Scientist: A phenylalanine sits on a loop beside the helices of this site. The target is a bacterial chemotaxis phosphatase CheX-like domain-containing protein: MLETSIFEVFEKMFFLYLEPVKPTGADPCLKASISFTGAGGGTVDLYLSSDLAIRMAQNMLSIEADEVDDNQREDCAREAVNMICGHFLAMTDRNGHYDLTIPRCGPVDGPAPDSTGRLDYGVGDEKWAMTMILSESATHSESGVNEPGPAPGKGRAW

The starting design is an 87-residue minibinder: MSDLERAKEIVRRHKDELRRNNFIPSVEELLERLDEEEKRELKRGIYRRPSEKMGLEEDPDFEERVDEYTVYDLAMGIFSILRLIER

Predicted starting complex, target first:
């Protein structure tokens, strides 16, 4: 289950306890994304508040909040989505082979979309701090004259 | 030298492999190069960071928790330490 991977990564990499919360209309400041292909396919999207992104960098790098720059926040978001996705795939399908894309991160304006796979969390005094959305593709075995070529190795795999 | 500083030295020695490899396979390769004392030192440093940051420094089960770390726990800890030393 994705939620276990979210808790493990935030505890062990960023030293934060997340608390499940109800979805809100709050506006995230950053969006990070990673996709996977192979034995199955999908995308993990992470939407972060500015405060949580700062706390992640502050904790992982042992620096003060006012020392955290934009690149460090984005790096932490990319690391989080990569580690959460890899952990999730390893825990749910130990024998599957997956290729993960290089994680992407950038600014966002507006709330995370409503989705059936949506999970929302707060941390500390923040009533909402992040949203994670897993979107999975249906897996079909296709036979015929067209076989997709091998995907080039991209990003990090677990 | 503290648990963290010892773990940082181990990660620093192998950093080029960690940055370019898959998380789990690169961690497994690193562990194959360490003796048992080094593996334990690495695990202690990895455990100490969240323990201190989250207010769990006096954990009576510390040694048991260090022994229970899996390769997945190590991957998260190792790459967190790598980011710390590269900051």
């Amino acid at each position: 289950m994705l939620e276990t991977s979210i808790f493990e990564v935030f505890e062990k990499m960023f030293f934060l306890y997340l608390e499940p919360v109800k979805p809100t209309g709050a506006d995230p400041c950053l969006k990070a994304s990673i996709s996977f292909t192979g034995a199955g396919g999908g995308t993990v999207d992470l939407y972060l508040s500015s405060d949580l992104a700062i706390r992640m960098a502050q904790n992982m790098l042992s620096i003060e909040a006012d020392e955290v720059d934009d690149n460090q926040r984005e790096d932490c978001a990319r690391e989080a989505v990569n580690m959460i996705c890899g952990h999730f795939l390893a825990m749910t399908d130990r024998n599957g082979h997956y290729d993960l894309t290089i994680p992407r991160c950038g600014p966002v304006d507006g709330p995370a979309p409503d989705s059936t796979g949506r999970l929302d969390y707060g941390v500390g005094d923040e009533k909402w701090a992040m949203t994670m959305i897993l979107s999975e593709s249906a897996t079909h075995s296709e036979s015929g004259v067209n076989e997709p070529g091998p995907a080039p190795g991209k990003g990090r795999a677990w | 030298m503290s648990d963290l500083e010892r773990a940082k030295e181990i990660v620093r020695r192998h950093k080029d492999e960690l940055r370019r490899n898959n998380f789990i396979p690169s961690v497994e390769e690193l562990l194959e190069r360490l003796d048992e004392e080094e593996k334990r030192e690495l695990k202690r440093g990895i455990y100490r960071r969240p323990s201190e940051k989250m207010g769990l420094e006096e954990d009576p089960d510390f040694e048991e928790r260090v022994d229970e770390y899996t390769v997945y726990d190590l991957a998260m800890g190792i790459f967190s330490i790598l980011r710390l030393i590269e900051r």

Colleague: That is the target's Phe15. Every structure and binding effect here is computed, not measured. Each design is compared with the template, the best so far.

Scientist: Binder Asn22 grazes target Arg156 and Ala157, while binder Tyr72 rests on target Ala90, Met91 and Trp158. Does Asn22Asp/Tyr72Phe make a better or worse binder?

Colleague: A better one, by prediction, and it becomes the template. Phe72 lies against target His87 and Ala90; Asp22 makes no lasting contact. Dropping the hydroxyl may suit this largely nonpolar patch, but neither mutation is tested alone.

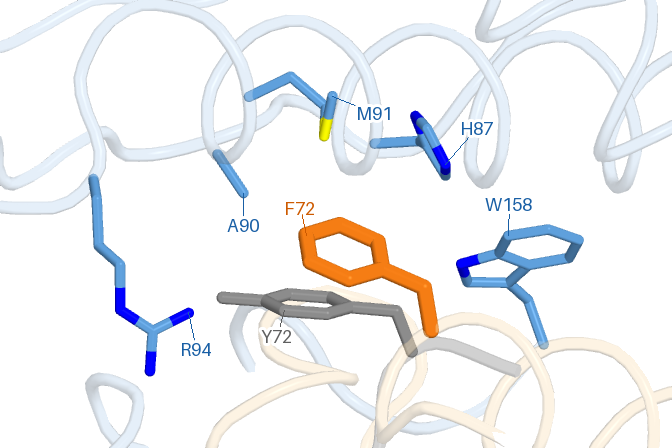
Tyr72Phe near target His87, Ala90 and Met91, with the old side chain gray, the new one orange and target residues blue. Dashes in these pictures mark polar contacts in a single prediction; a bond that most other predictions lack is treated as absent in the text.

Scientist: Binder Arg49 touches target Phe15 and hydrogen-bonds to the Asn59 and Met60 backbone. Binder Met54 covers target Phe15, Leu16 and Tyr17; binder Arg87 bonds to target Leu61's backbone. Would binding be better or worse after Arg49Trp/Met54Phe/Arg87Leu?

Colleague: Worse, the prediction says. Trp49 touches target Phe15 and Met60 without those bonds, Phe54 loses its hold, and Leu87 only brushes the target. Added bulk apparently cannot replace the lost contacts.

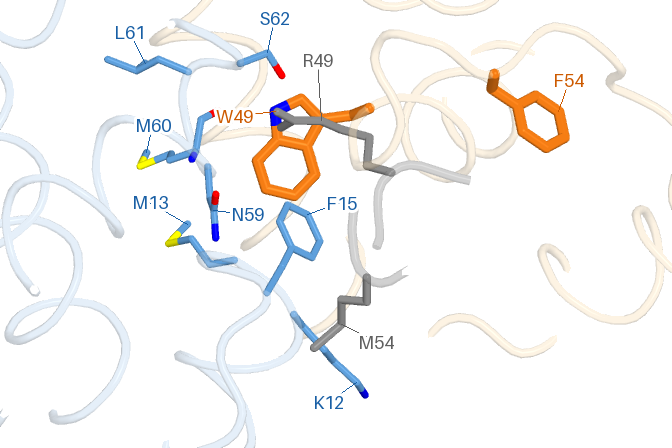
Arg49Trp and Met54Phe around target Phe15, Asn59 and Met60.

Scientist: Binder Leu84 leans on target Leu61. With Leu84Glu, would you expect stronger or weaker binding?

Colleague: Weaker. Glu84 keeps that contact and hydrogen-bonds to target Ser62, but binder Arg20 loses its salt bridge to target Glu79. That loss might outweigh the new bond.

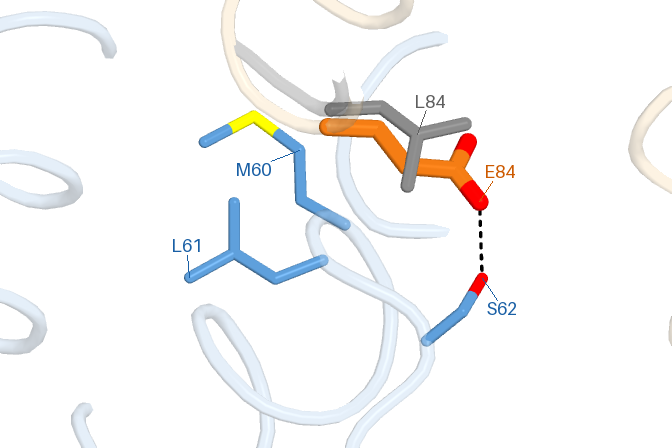
Leu84Glu beside target Leu61 and Ser62.

Scientist: Binder Asn21 touches target Gly155, binder Pro50 touches target Phe15, and binder Arg83 forms salt bridges with target Asp75 and Glu79. How do you assess Asn21Asp/Pro50Met/Arg83Phe?

Colleague: As a far worse binder in the model, with a shifted pose. Asp21 meets target Ile102, and Met50 target Lys12 and Phe15. Phe83 packs around target Met60 and Leu61 but cannot pair with the acids, a plausible part of the cost.

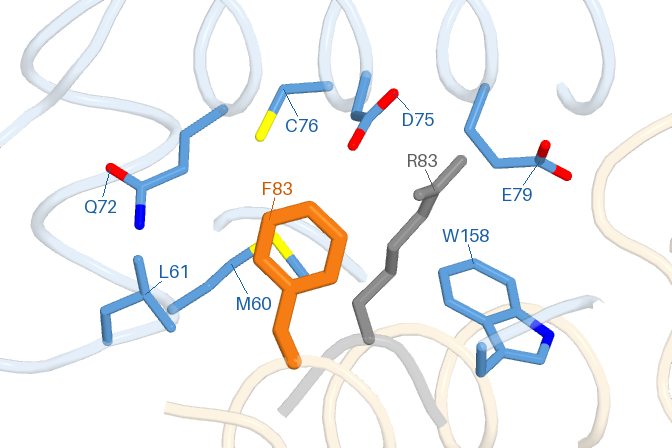
Arg83Phe among target Met60, Leu61, Asp75 and Glu79.

Scientist: Binder Phe23 rests on target Met83 and Gly86. Is binding better or worse after Asn21Ser/Phe23Ser/Met54Leu, which also alters the binder's contacts with target Gly155 and the Phe15 loop?

Colleague: Far worse, as computed. The binder moves, both serines lose touch, and Leu54 retains only target Tyr17. Shrinking these side chains probably removes useful hydrophobic packing.

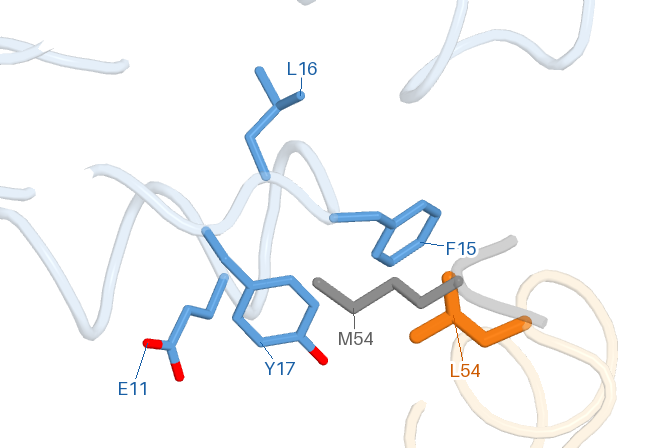
Met54Leu by target Phe15, Leu16 and Tyr17.

Scientist: Binder Glu28 has no stable partner, binder Phe79 touches target Met83, and Arg87 still holds target Leu61. Is Glu28Gln/Phe79Leu/Arg87Pro stronger or weaker?

Colleague: Predicted much weaker, and the pose changes. Leu79 reaches target Met13, Glu79 and Met83, while Gln28 and Pro87 hold nothing. Losing the ring or straining the helix end with proline could be responsible.

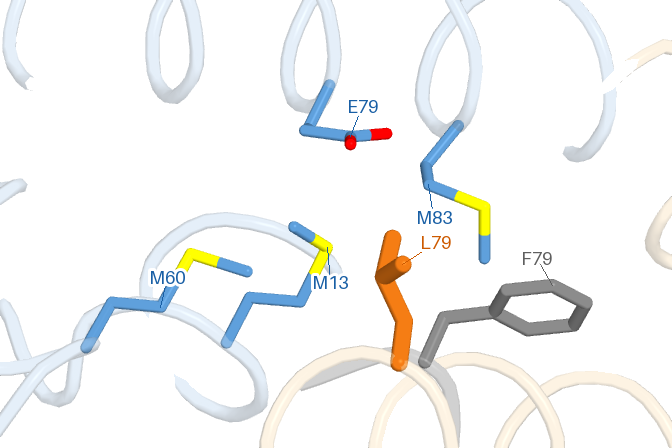
Phe79Leu near target Met13, Glu79 and Met83.

Scientist: Binder Val66 has no steady contact, binder Met76 lies against target Glu8, Val9 and Lys12, and binder Leu84 against target Leu61. What kind of binder does Val66Ile/Met76Leu/Leu84Glu make?

Colleague: A better one, the model says, and it is the new template. Leu76 adds target Met13, Glu84 bonds to target Ser62, and Ile66 stays off the interface. Since Leu84Glu alone fares worse, leucine's fit against the target helix is a likely explanation, though Ile66 may contribute.

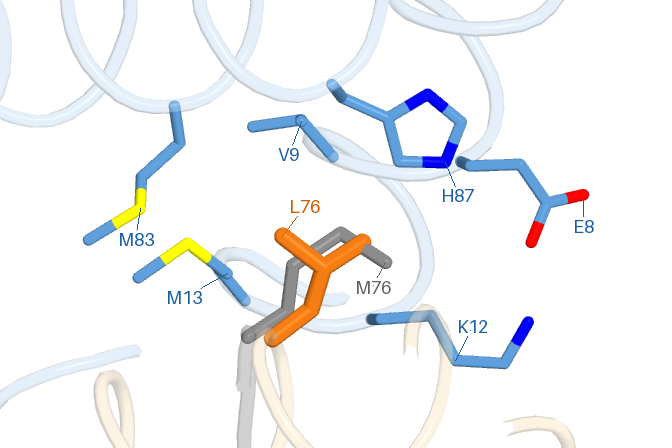
Met76Leu against target Glu8, Val9, Lys12 and Met13.

Scientist: Binder Lys39 makes no lasting target contact. Would binding be better or worse after Lys39Leu?

Colleague: Neither; it is predicted to be similar, so the template stays. Leu39 skims target Trp158, which also meets new binder neighbours. That residue ends the chain and may be too mobile to offer much.

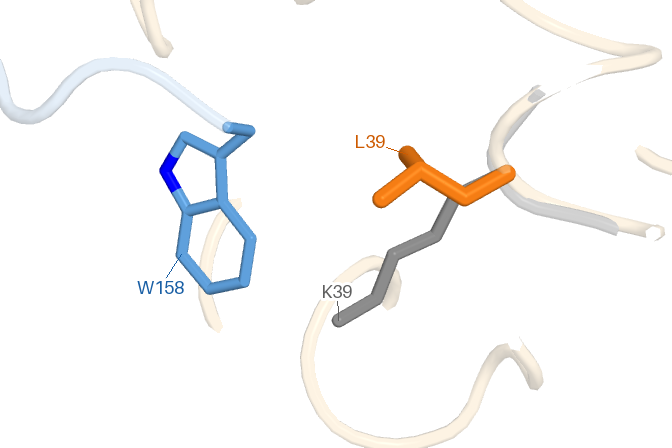
Lys39Leu near target Trp158.

Scientist: Binder Asp16 and Arg19 also lack steady partners. Would you call Asp16Asn/Arg19Glu stronger or weaker?

Colleague: Neither; computed binding is comparable, and we keep the template. Asn16 stays free, while Glu19 forms a salt bridge with target Lys154. An exposed pair on the target's tail probably adds little.

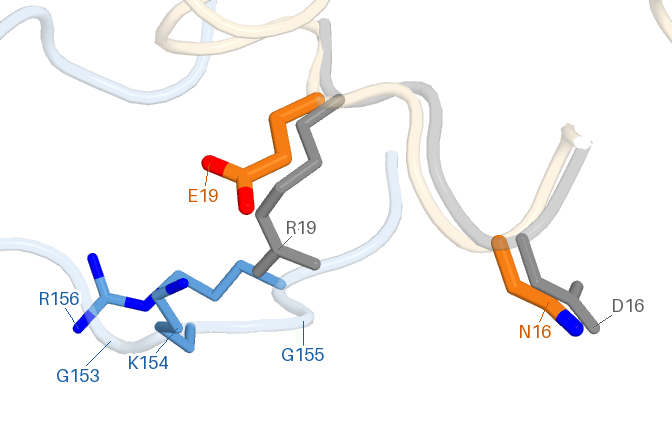
Asp16Asn and Arg19Glu near target Lys154 and Arg156.

Scientist: Binder Arg20 pairs with target Glu79, touches Trp158 and makes a backbone bond to Asn82. Binder Lys53 touches target Phe15 and hydrogen-bonds to Asn59 and Ser62. What is your assessment of Arg20Gln/Lys53Leu?

Colleague: A worse binder by prediction, in an altered pose. Gln20 keeps only the backbone bond, and Leu53 only target Phe15. Reduced packing at 20 or lost hydrogen bonds at 53 could explain it.

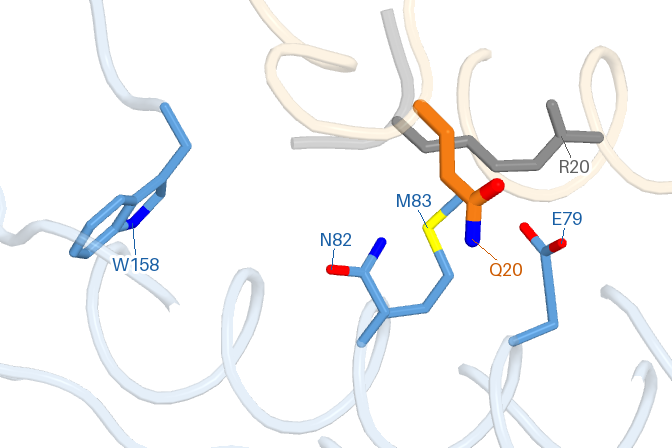
Arg20Gln beside target Glu79, Asn82 and Trp158.

Scientist: Binder Pro50 sits on target Phe15. Better or worse after Pro50Arg?

Colleague: Better in the prediction, so this becomes the template. Arg50 keeps target Phe15, packs along Lys12 and forms a salt bridge with Glu11. Those gains seem to outweigh having Lys12's positive charge nearby.

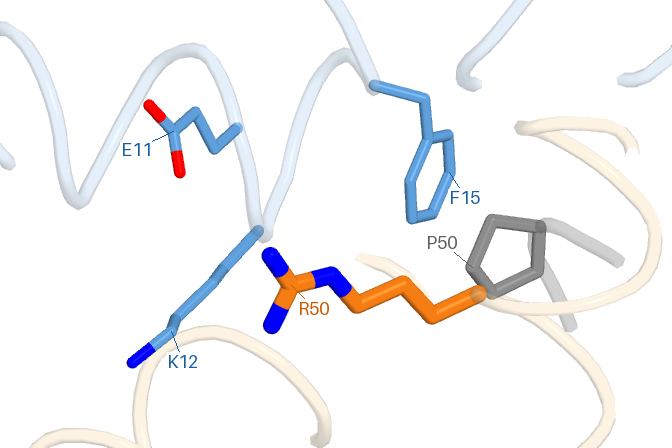
Pro50Arg with target Glu11, Lys12 and Phe15.

Scientist: Binder Leu76 nestles by target Val9 and Met13, binder Arg83 pairs with target Glu79, and binder Glu84 bonds to target Ser62. Is Leu76Lys/Arg83Met/Glu84Phe stronger or weaker?

Colleague: Expected to be much weaker. No reliable binding arrangement emerges, so new contacts are unknown. Burying lysine beside target Lys12 could hurt, as could removing both polar partners.

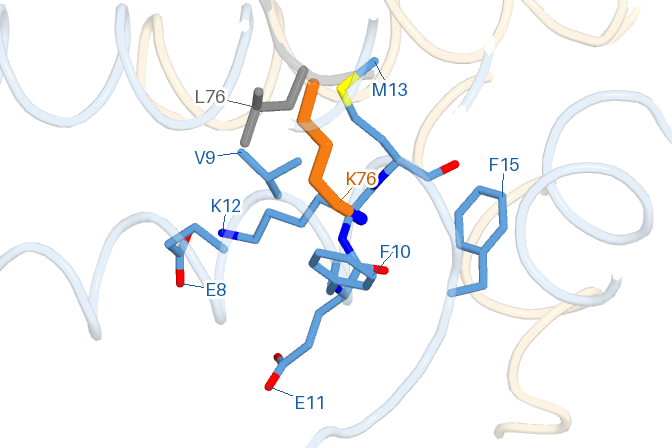
Leu76Lys laid onto the earlier design's pose, near target Val9, Lys12 and Met13.

Scientist: Binder Arg20 still engages target Glu79, Asn82 and Trp158. Does Arg20Phe give a better or worse binder?

Colleague: Neither; modelled binding stays comparable, and the template stands. Phe20 keeps the backbone bond and spreads over target Glu79, Asn82, Met83 and Pro103. Packing can apparently substitute for this salt bridge.

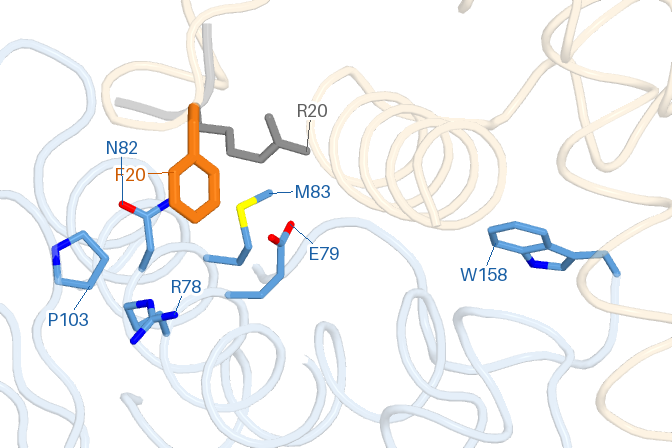
Arg20Phe against target Glu79, Asn82, Met83 and Pro103.

Scientist: Binder Arg49 touches target Phe15 and bonds to Met60's backbone; binder Arg83 touches target Met60 and Trp158 and pairs with Glu79. How would binding fare after Arg49Pro/Arg83Val?

Colleague: Far worse, the model says. Pro49 loses contact, and Val83 touches target Met60 and Glu79 without a salt bridge. Binder Arg50 and Ser80 lose their polar links too, so proline may also distort its helix.

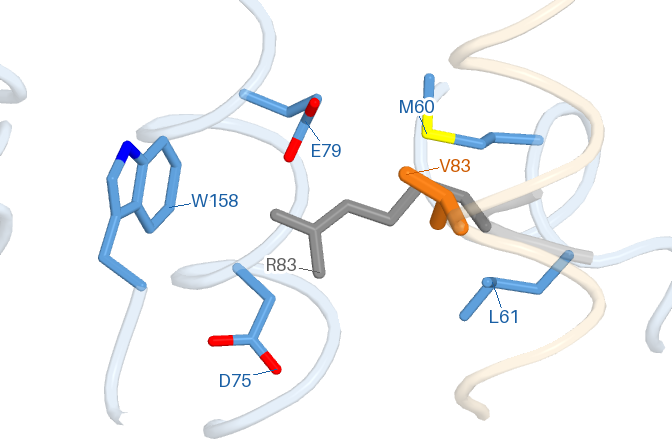
Arg83Val near target Met60 and Glu79.

Scientist: Binder Asp73 forms a salt bridge with target Lys12 but lies near the like charge of target Glu8. Would Asp73Asn be stronger or weaker?

Colleague: Much weaker by prediction, with no dependable placement on the target. Asparagine is nearly the same size, which suggests the attraction to Lys12 matters more than the repulsion from Glu8.

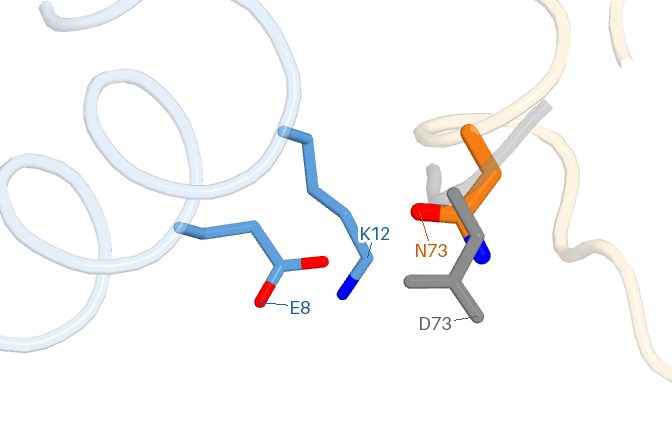
Asp73Asn with target Glu8 and Lys12.

Scientist: Binder Phe23 covers target Met83, Gly86 and His87; binder Glu84 engages target Leu61 and Ser62. What sort of binder results from Phe23His/Glu84Ala?

Colleague: A far worse one, as computed. The pose shifts, neither new residue holds the target, and binder Arg20 loses its partners. As with serine, a polar residue at 23 may suit this patch poorly, though Ala84 could share the blame.

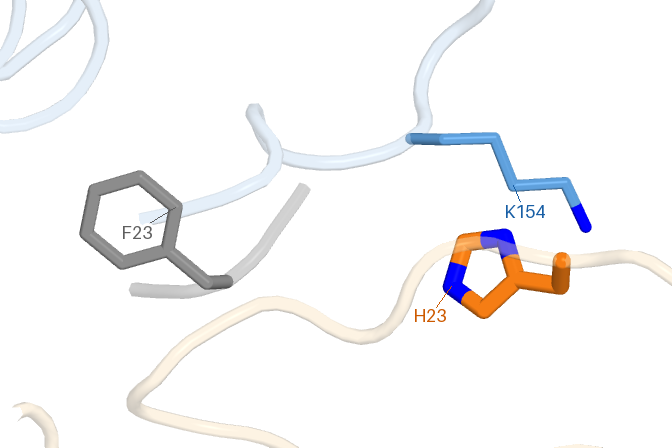
Phe23His with the old binder laid onto the new pose, and target Lys154 drawn.

Scientist: Binder Leu76 packs on target Glu8, Val9, Lys12 and Met13, and binder Glu84 reaches target Ser62. Better or worse after Leu76His/Glu84Asp?

Colleague: Predicted far worse, without a trustworthy pose to inspect. Histidine may be too polar or rigid for leucine's place, and aspartate may fall short of Ser62.

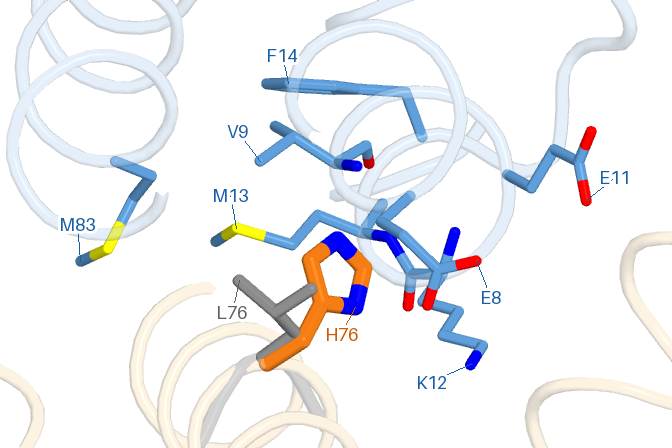
Leu76His laid onto the earlier design's pose, near target Val9, Lys12 and Met13.

Scientist: Binder Arg87 touches target Leu61 and bonds to its backbone. Would you call Arg87Val stronger or weaker?

Colleague: Neither; predicted binding is comparable, leaving the template unchanged. Val87 still touches Leu61, so the hydrogen bond seems dispensable.

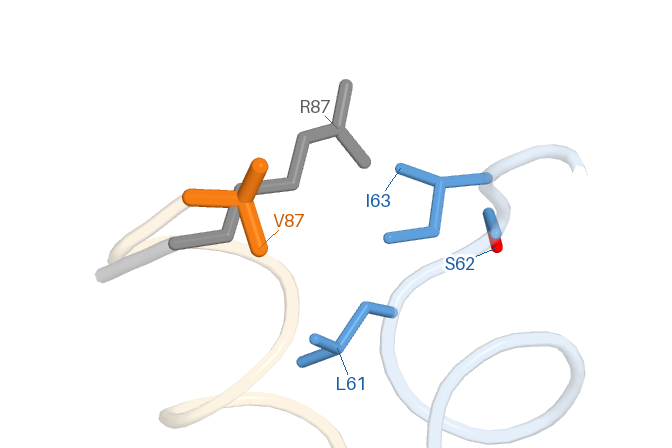
Arg87Val beside target Leu61, Ser62 and Ile63.

Scientist: Which design is best overall?

Colleague: The one carrying Asn22Asp/Pro50Arg/Val66Ile/Tyr72Phe/Met76Leu/Leu84Glu, predicted to bind far better than the start, with a confidently modelled interface: MSDLERAKEIVRRHKDELRRNDFIPSVEELLERLDEEEKRELKRGIYRRRSEKMGLEEDPDFEERIDEYTVFDLALGIFSILREIER

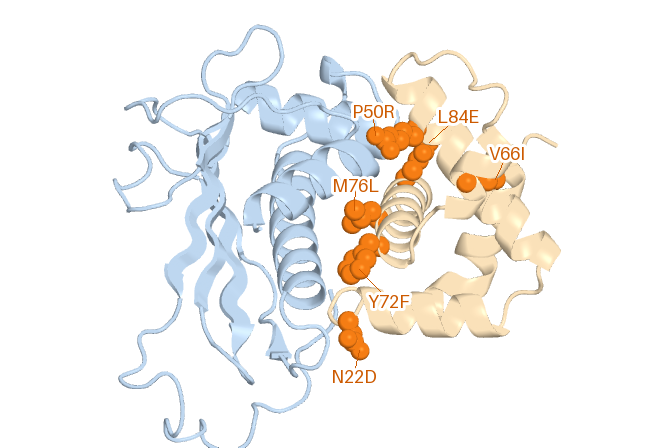
The final complex, target pale blue and binder pale orange, with side chains that differ from the start as orange spheres.

Scientist: What does this target want from a binder?

Colleague: The predictions favor a hydrophobic center: binder Leu76 against target Val9 and Met13, binder Phe23 and Phe79 on target Met83, and binder Phe72 by target His87 and Ala90. Around target Phe15, they favor binder Met54, with Arg49 and Lys53 hydrogen-bonding nearby. Most of this rests on combined mutations.

The clearest single-mutation evidence favors an acid at binder 73 for target Lys12 and arginine at binder 50 for target Glu11. Binder Arg83, facing target Glu79, also looks worth keeping. Binder position 20 accepts arginine or phenylalanine, 87 tolerates valine, and Glu84 helps only in company, if at all.

The predictions argue against neutralizing Asp73 and, less directly, against polar residues at 23 or 76 and proline at 49 or 87. Extra contacts with the target's tail bring no computed gain.